Engineer: The target is a bacterial GIY-YIG nuclease family protein: MEYYVYVLRSTKFERNYVGFTRNVSKRLRQHKAGKNKSTKPYLSWKLLFFESFQTKAEALEREKFLKTGKGREYIKSAPWRN

The starting design is a 77-residue minibinder: DVSEATRKKALKLGMKLFKKAKKAVEKGKLSSEDAFNKLMRELIKLFSSAGFSKFSTHVLATKFMIKFEDFIEKVEQ

Structure prediction before any mutation:
Amino acid sequence: MEYYVYVLRSTKFERNYVGFTRNVSKRLRQHKAGKNKSTKPYLSWKLLFFESFQTKAEALEREKFLKTGKGREYIKSAPWRN
Amino acid sequence: DVSEATRKKALKLGMKLFKKAKKAVEKGKLSSEDAFNKLMRELIKLFSSAGFSKFSTHVLATKFMIKFEDFIEKVEQ
Repeated sequence: MEYYVYVLRSTKFERNYVGFTRNVSKRLRQHKAGKNKSTKPYLSWKLLFFESFQTKAEALEREKFLKTGKGREYIKSAPWRN
Repeated sequence: DVSEATRKKALKLGMKLFKKAKKAVEKGKLSSEDAFNKLMRELIKLFSSAGFSKFSTHVLATKFMIKFEDFIEKVEQ
């Protein structure tokens, strides 16, 4: 059983969103449908990348890191953007 | 990382998995949600077992999943 941290990039704005889920497809659909208060103003969204983890604790720790300033630098510097 | 021959073989297998997932949705064998999640798990397993680093595994799997997301959007419109 796997846990996922996912990062979305807005198609219209210079915004990223970091989330945690056990079901990436369902969560992505919820964001695109405007069901998340934090992402609704910046519709629409595309998957930037995801990472899988064996435990919830690992995934939550990674999500926390990616939401820090250092995490934002990591997201900017990664090859999936360019 | 891995040899160029290994990379090419893994990418061909990834494309086969991608096409199989598309067919499953088109034939109604799997929902778009189940096919997306199954393909994602299969690609992680494929690239990891081929010897790619964790980072490279997720970069490659993400590229396929972005294309699959585009496919799902078209079939659900």

Where do they meet?

Analyst: Binder helices 2 and 3 lie across target strand residues Phe49 to Ser52 and a helix bearing Val24, Ser25 and Lys32, with the Trp80 loop alongside. All structures and binding effects here are model predictions, and experiments could disagree. The best design so far is the template for each mutant.

Engineer: Does T62R with M65E raise, lower or preserve binding?

Analyst: It lowers predicted binding sharply, leaving no reliable pose. In binder helix 3, Thr62 and Met65 rest against target Phe49 and Phe50. Charged side chains probably suit that aromatic surface poorly.

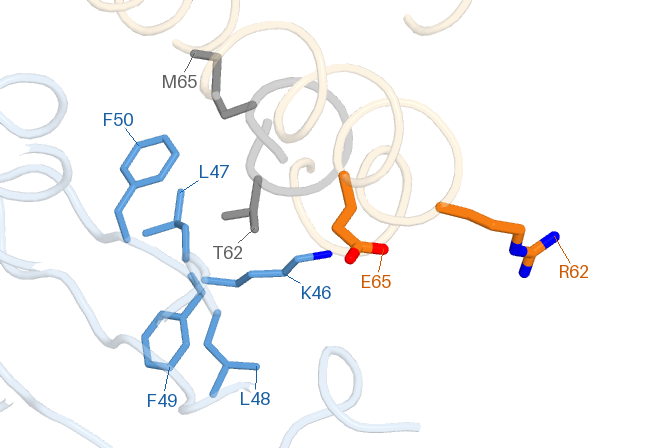
T62R and M65E overlaid on the template's pose near target Phe49 and Phe50, with old side chains gray, new ones orange and target residues blue. Each close-up shows one of several predicted models, with close polar atoms joined by dashes; the text counts only contacts that most of the models share.

Engineer: Would you keep or drop I44V with M65I?

Analyst: Keep it; predicted binding improves, and this becomes the template. Binder positions 44, in helix 2, and 65 touch target Phe50 both before and after. Compact, branched hydrophobic groups may fit the ring better, though the contacts show no clear cause.

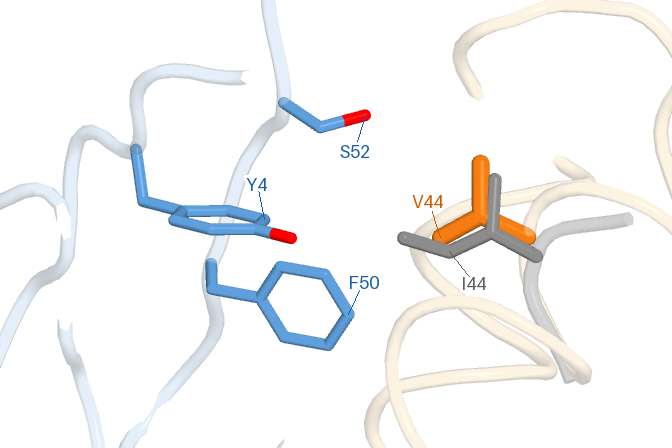
I44V beside target Tyr4, Phe50 and Ser52.

Engineer: Rate E33Y with H58K.

Analyst: Very harmful, most likely. In binder helix 2, Tyr33 touches target Arg29 but gives up Glu33's hydrogen bond to target Asn23. In helix 3, Lys58 pairs with target Glu51, yet loses the histidine's hydrogen bonds to target Ser52 and approaches target Arg62. Lost bonds and repulsion may outweigh the new salt bridge.

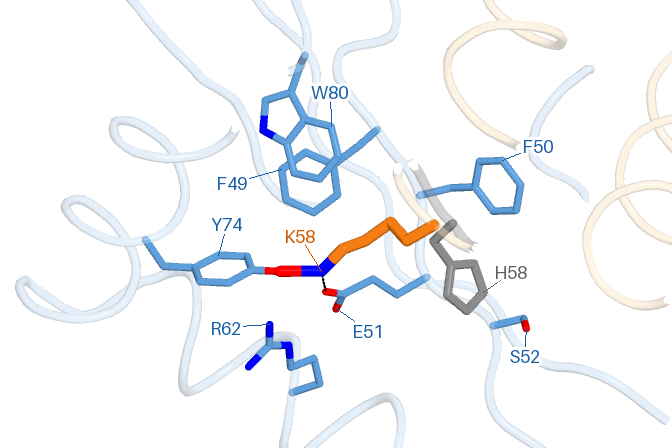
H58K among target Glu51, Ser52, Arg62 and Tyr74.

Engineer: Predict the consequence of M40D with H58I.

Analyst: Probably much weaker engagement, with no dependable pose. Binder Met40 nestles against target Tyr4, Val24 and Phe50, where aspartate would likely bury a charge. Isoleucine also lacks the polar atoms binder His58 offers target Ser52.

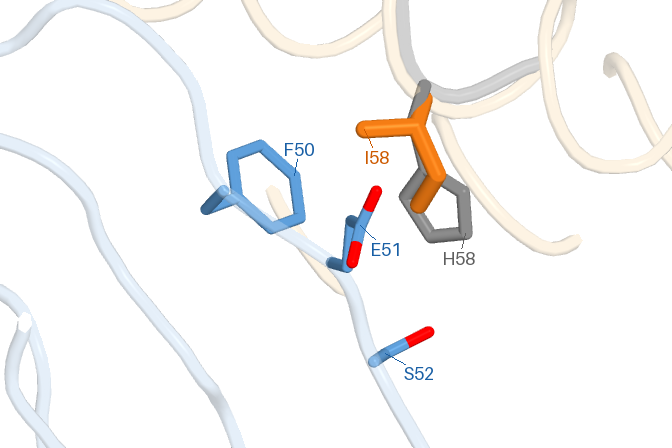
H58I overlaid on the template's pose beside target Phe50, Glu51 and Ser52.

Engineer: Is E33N with F55Y a stronger binder than the template?

Analyst: No, it is predicted to be about equivalent, so the template stays. Binder Asn33 hydrogen-bonds to target Ser25 and Arg29 instead of Asn23. At the binder's position 55, tyrosine keeps phenylalanine's contact with target Tyr74 and Pro79 but loses Trp80. Both positions seem to allow some rearrangement.

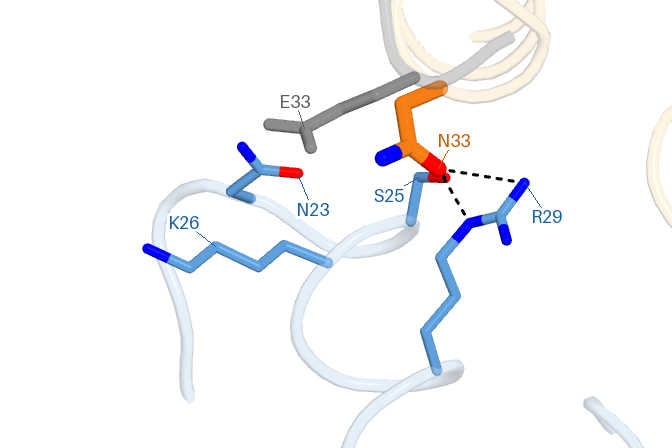
E33N near target Asn23, Ser25 and Arg29.

Engineer: What does F55L with I72V do to binding?

Analyst: It roughly preserves it in the model, and neither is carried forward. Binder Leu55 retains target Trp80 while losing Tyr74 and Pro79, so a ring seems optional here. Binder position 72 only grazes target Arg29 either way.

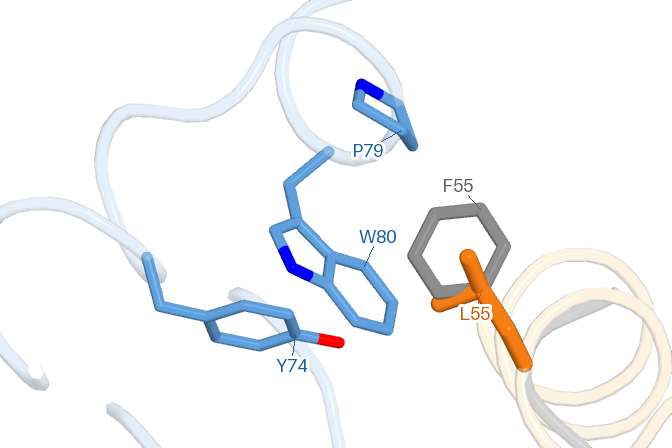
F55L beside target Tyr74, Pro79 and Trp80.

Engineer: Keep or drop A61M with E73A?

Analyst: Drop it; predicted binding suffers badly. Met61 touches target Phe50 as the alanine does in helix 3, but binder Val44 and His58 lose that ring, suggesting crowding. Ala73 also forfeits the glutamate's salt bridge to target Lys32, so either substitution could be responsible.

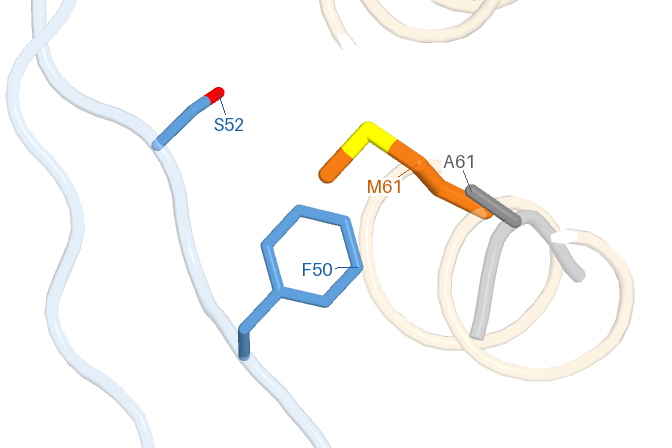
A61M beside target Phe50 and Ser52.

Engineer: How do you rate I65M with E76W?

Analyst: Neutral, most likely, so the template stands. Binder Met65 meets target Phe50 as isoleucine does. Binder Trp76 trades a salt bridge to target Arg29 for packing against Arg29 and Lys32, perhaps an even exchange.

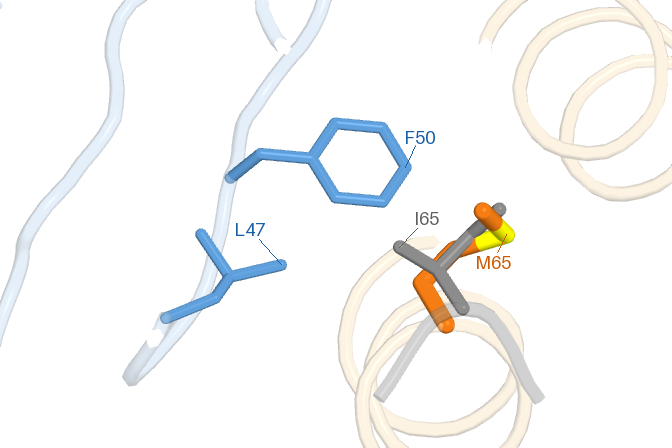
I65M beside target Leu47 and Phe50.

Engineer: What follows for engagement from T62Q with I65W?

Analyst: It is probably far weaker, and no pose is trustworthy. Binder Thr62 hydrogen-bonds to the backbone of target Phe50, while binder Ile65 leans on that residue. Larger side chains may not fit so close to the strand.

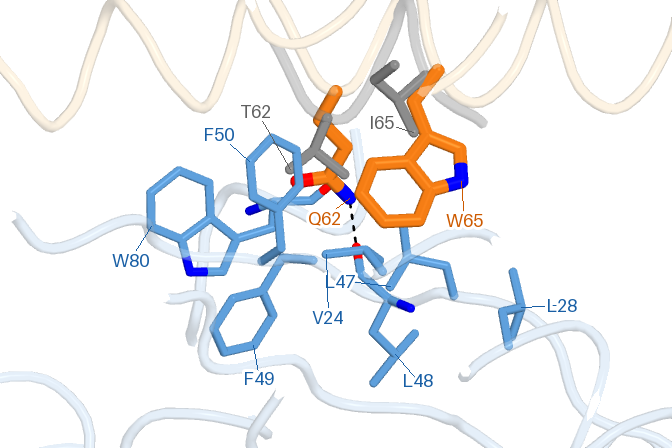
T62Q and I65W near target Leu48, Phe49 and Phe50.

Engineer: Does E33P with F36L bind more strongly than the template?

Analyst: No, it is predicted to be weaker. Binder Pro33 touches target Arg29 but loses the hydrogen bond to Asn23, and proline can strain a helix. Binder Leu36 keeps phenylalanine's contacts with target Val24 and Ser25, though perhaps less snugly.

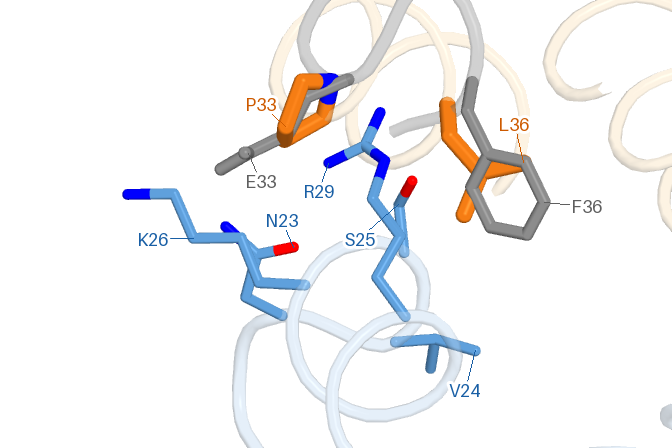
E33P and F36L near target Asn23, Val24, Ser25 and Arg29.

Engineer: Does T6A with V59A raise, lower or preserve binding?

Analyst: It preserves predicted binding, and the template is unchanged. Binder position 6, in helix 1, has no lasting target contact either way. Ala59 gives up valine's contact with target Pro79 and Trp80, which suggests that contact contributes little.

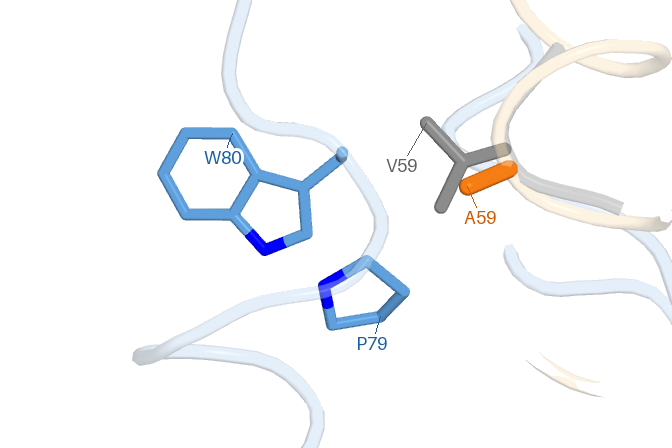
V59A beside target Pro79 and Trp80.

Engineer: Would you keep E33Q with A61L?

Analyst: Drop it; predicted binding falls steeply, with no credible pose. Glutamine could in principle hydrogen-bond to target Asn23 as binder Glu33 does. I suspect leucine more, since it adds bulk where binder Ala61 already touches target Phe50.

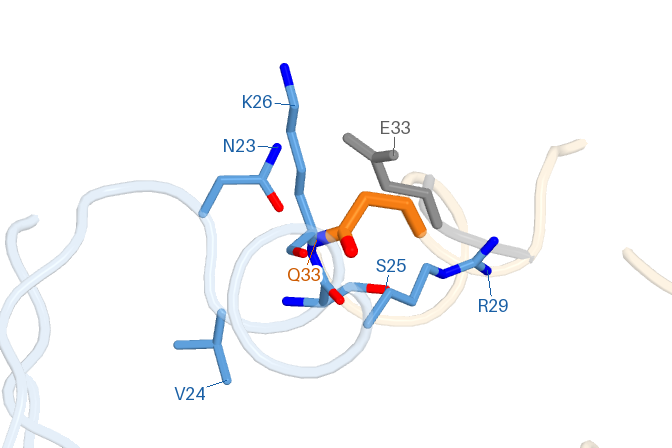
E33Q overlaid on the template's pose near target Asn23, Ser25 and Arg29.

Engineer: Rate V44F with A61W.

Analyst: Very harmful, most likely. Binder Trp61 reaches beyond target Phe50 to Tyr4, Glu51 and Ser52, but binder Phe44 loses Phe50, and binder Lys54 loses its hydrogen bond to the Ser52 backbone. The added rings appear to displace their neighbors, so broader contact need not mean a better fit.

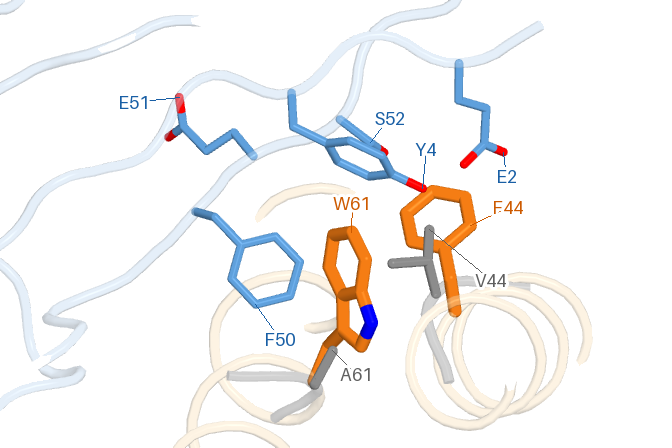
A61W and V44F around target Tyr4, Phe50 and Ser52.

Engineer: Predict the effect of H58Y with A61I.

Analyst: Probably much weaker engagement. Binder Tyr58 keeps the hydrogen bond to the backbone of target Ser52 but not to its side chain. Binder Ile61 still meets target Phe50, while binder Lys54 and Thr62 lose their bonds to the target backbone. Extra bulk may be pushing helix 3 off the strand.

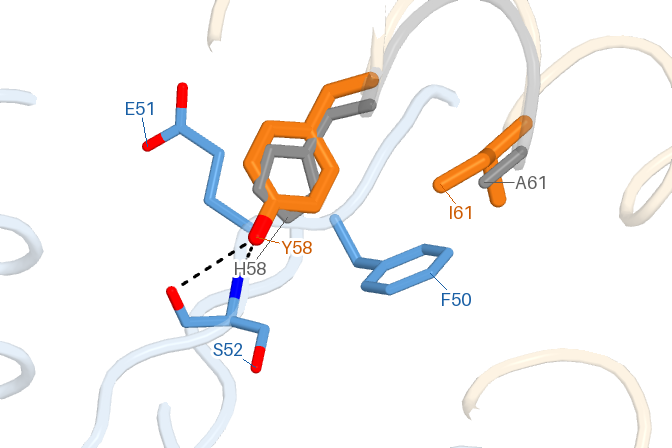
H58Y and A61I beside target Phe50, Glu51 and Ser52.

Engineer: Is E33K with E73R stronger than the template?

Analyst: No, weaker by prediction. Binder Lys33 loses the hydrogen bond to target Asn23 and only brushes Lys26 and Arg29. Binder Arg73 puts a like charge beside target Lys32 in place of a salt bridge. This basic target helix probably disfavors positive partners.

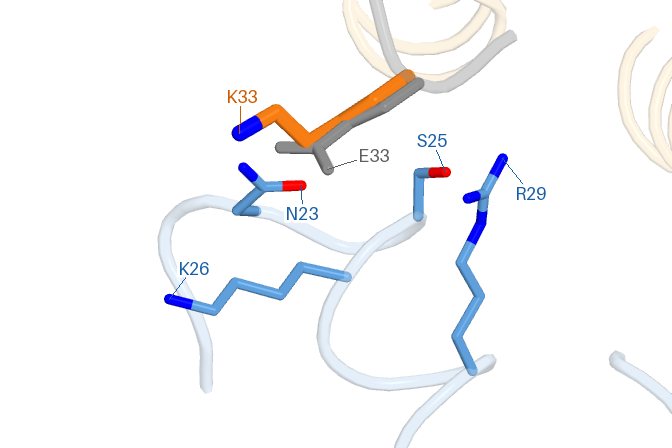
E33K near target Asn23, Lys26 and Arg29.

Engineer: Which way does E33Y with A61L move binding?

Analyst: It lowers predicted binding greatly, and no pose is convincing. The substitutions remove the binder glutamate that bonds to target Asn23 and the small alanine facing target Phe50. Crowding at Phe50 is again plausible, though unproven.

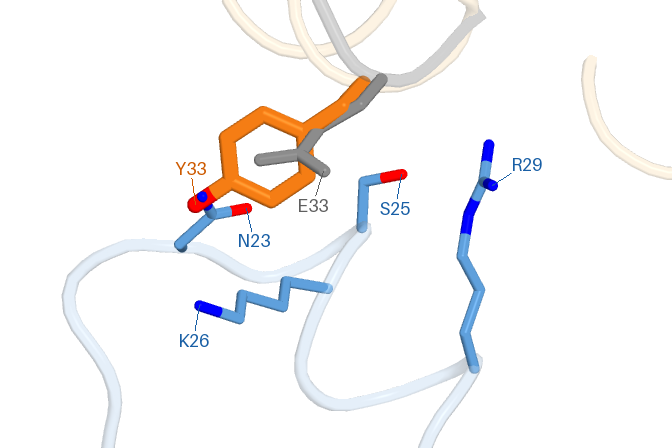
E33Y overlaid on the template's pose near target Asn23, Ser25 and Arg29.

Engineer: Keep or drop A61L with T62I?

Analyst: Drop it; predicted binding suffers heavily, without a reliable pose. Both add bulk against target Phe49 and Phe50, and isoleucine lacks the hydroxyl with which binder Thr62 can bond to the strand's backbone.

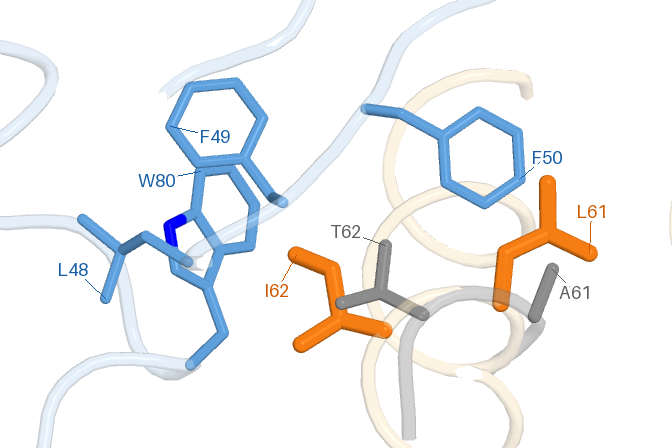
T62I and A61L overlaid on the template's pose near target Phe49 and Phe50.

Engineer: Rate F55H with T62S.

Analyst: Beneficial, most likely, and it becomes the template. Binder His55 gives up target Pro79 and Trp80 but gains a hydrogen bond to Tyr74. Binder Ser62 keeps threonine's hydrogen bond to the Phe50 backbone with less bulk. Binder Glu69 gains a bond to the backbone of target Leu47, although binder Lys54 and His58 lose some bonding to target Ser52. Helix 3 may settle differently, but neither substitution can be credited alone.

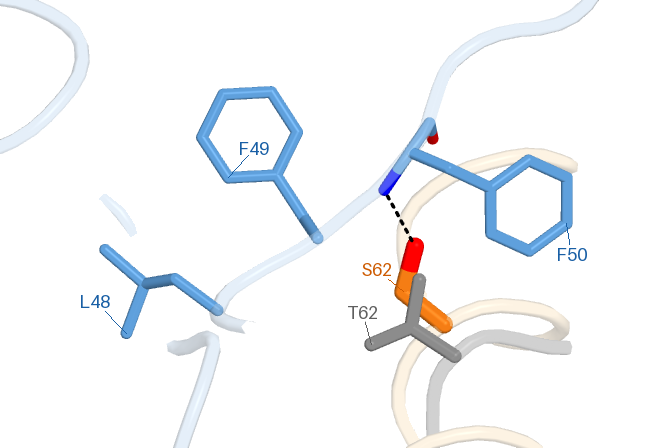
T62S beside target Leu48, Phe49 and Phe50.

Engineer: What is the consequence of E33N with E69M?

Analyst: Probably weaker engagement, so the template stays. Binder Asn33 again switches from target Asn23 to Ser25 and Arg29. Binder Met69 still touches target Leu28 and Leu47, but loses the glutamate's salt bridges to Lys32 and Arg81 and its bond to the Leu47 backbone. Since E33N appears in an earlier neutral mutant, E69M is the likelier cause.

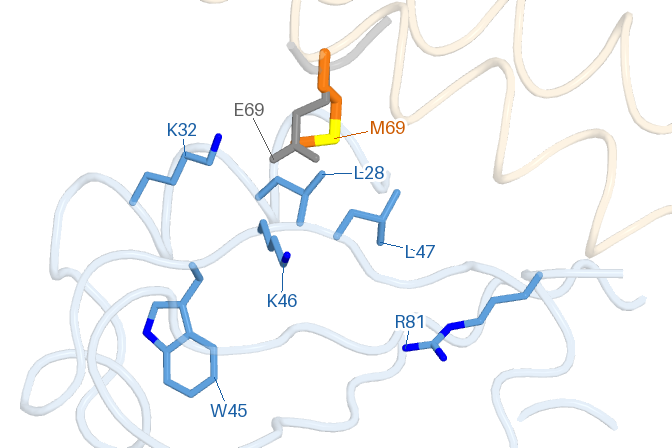
E69M among target Leu28, Lys32, Leu47 and Arg81.

Engineer: Which design is best overall?

Analyst: The one carrying I44V, M65I, F55H and T62S, predicted to bind better than the start and with a confidently modelled interface: DVSEATRKKALKLGMKLFKKAKKAVEKGKLSSEDAFNKLMRELVKLFSSAGFSKHSTHVLASKFIIKFEDFIEKVEQ

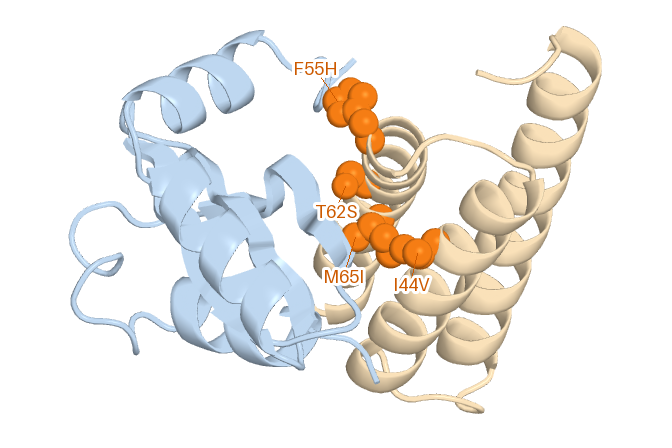
The final complex, with the target pale blue, the binder pale orange and side chains that differ from the start as orange spheres.

Engineer: What does this target want from a binder?

Analyst: The predictions favor a close hydrophobic fit around target Phe50, supplied by binder Met40, Val44, Ala61 and Ile65, with methionine also tolerated at 65. Along the strand, they favor binder His58 and a small hydroxyl side chain at 62, hydrogen-bonding to the target backbone. Binder His55 can bond to target Tyr74, although positions 55 and 59 look forgiving.

At the edges, they favor acidic binder residues at 69 and 73 facing target Lys32, and a hydrogen-bonding glutamate or asparagine at 33. They argue against charges in the hydrophobic center, positive groups facing the basic helix, replacing His58, and enlarging positions 61 or 62. Every mutant with a residue larger than alanine at 61 is predicted to bind far worse, but all substitutions come in pairs, so each single-position lesson remains an inference.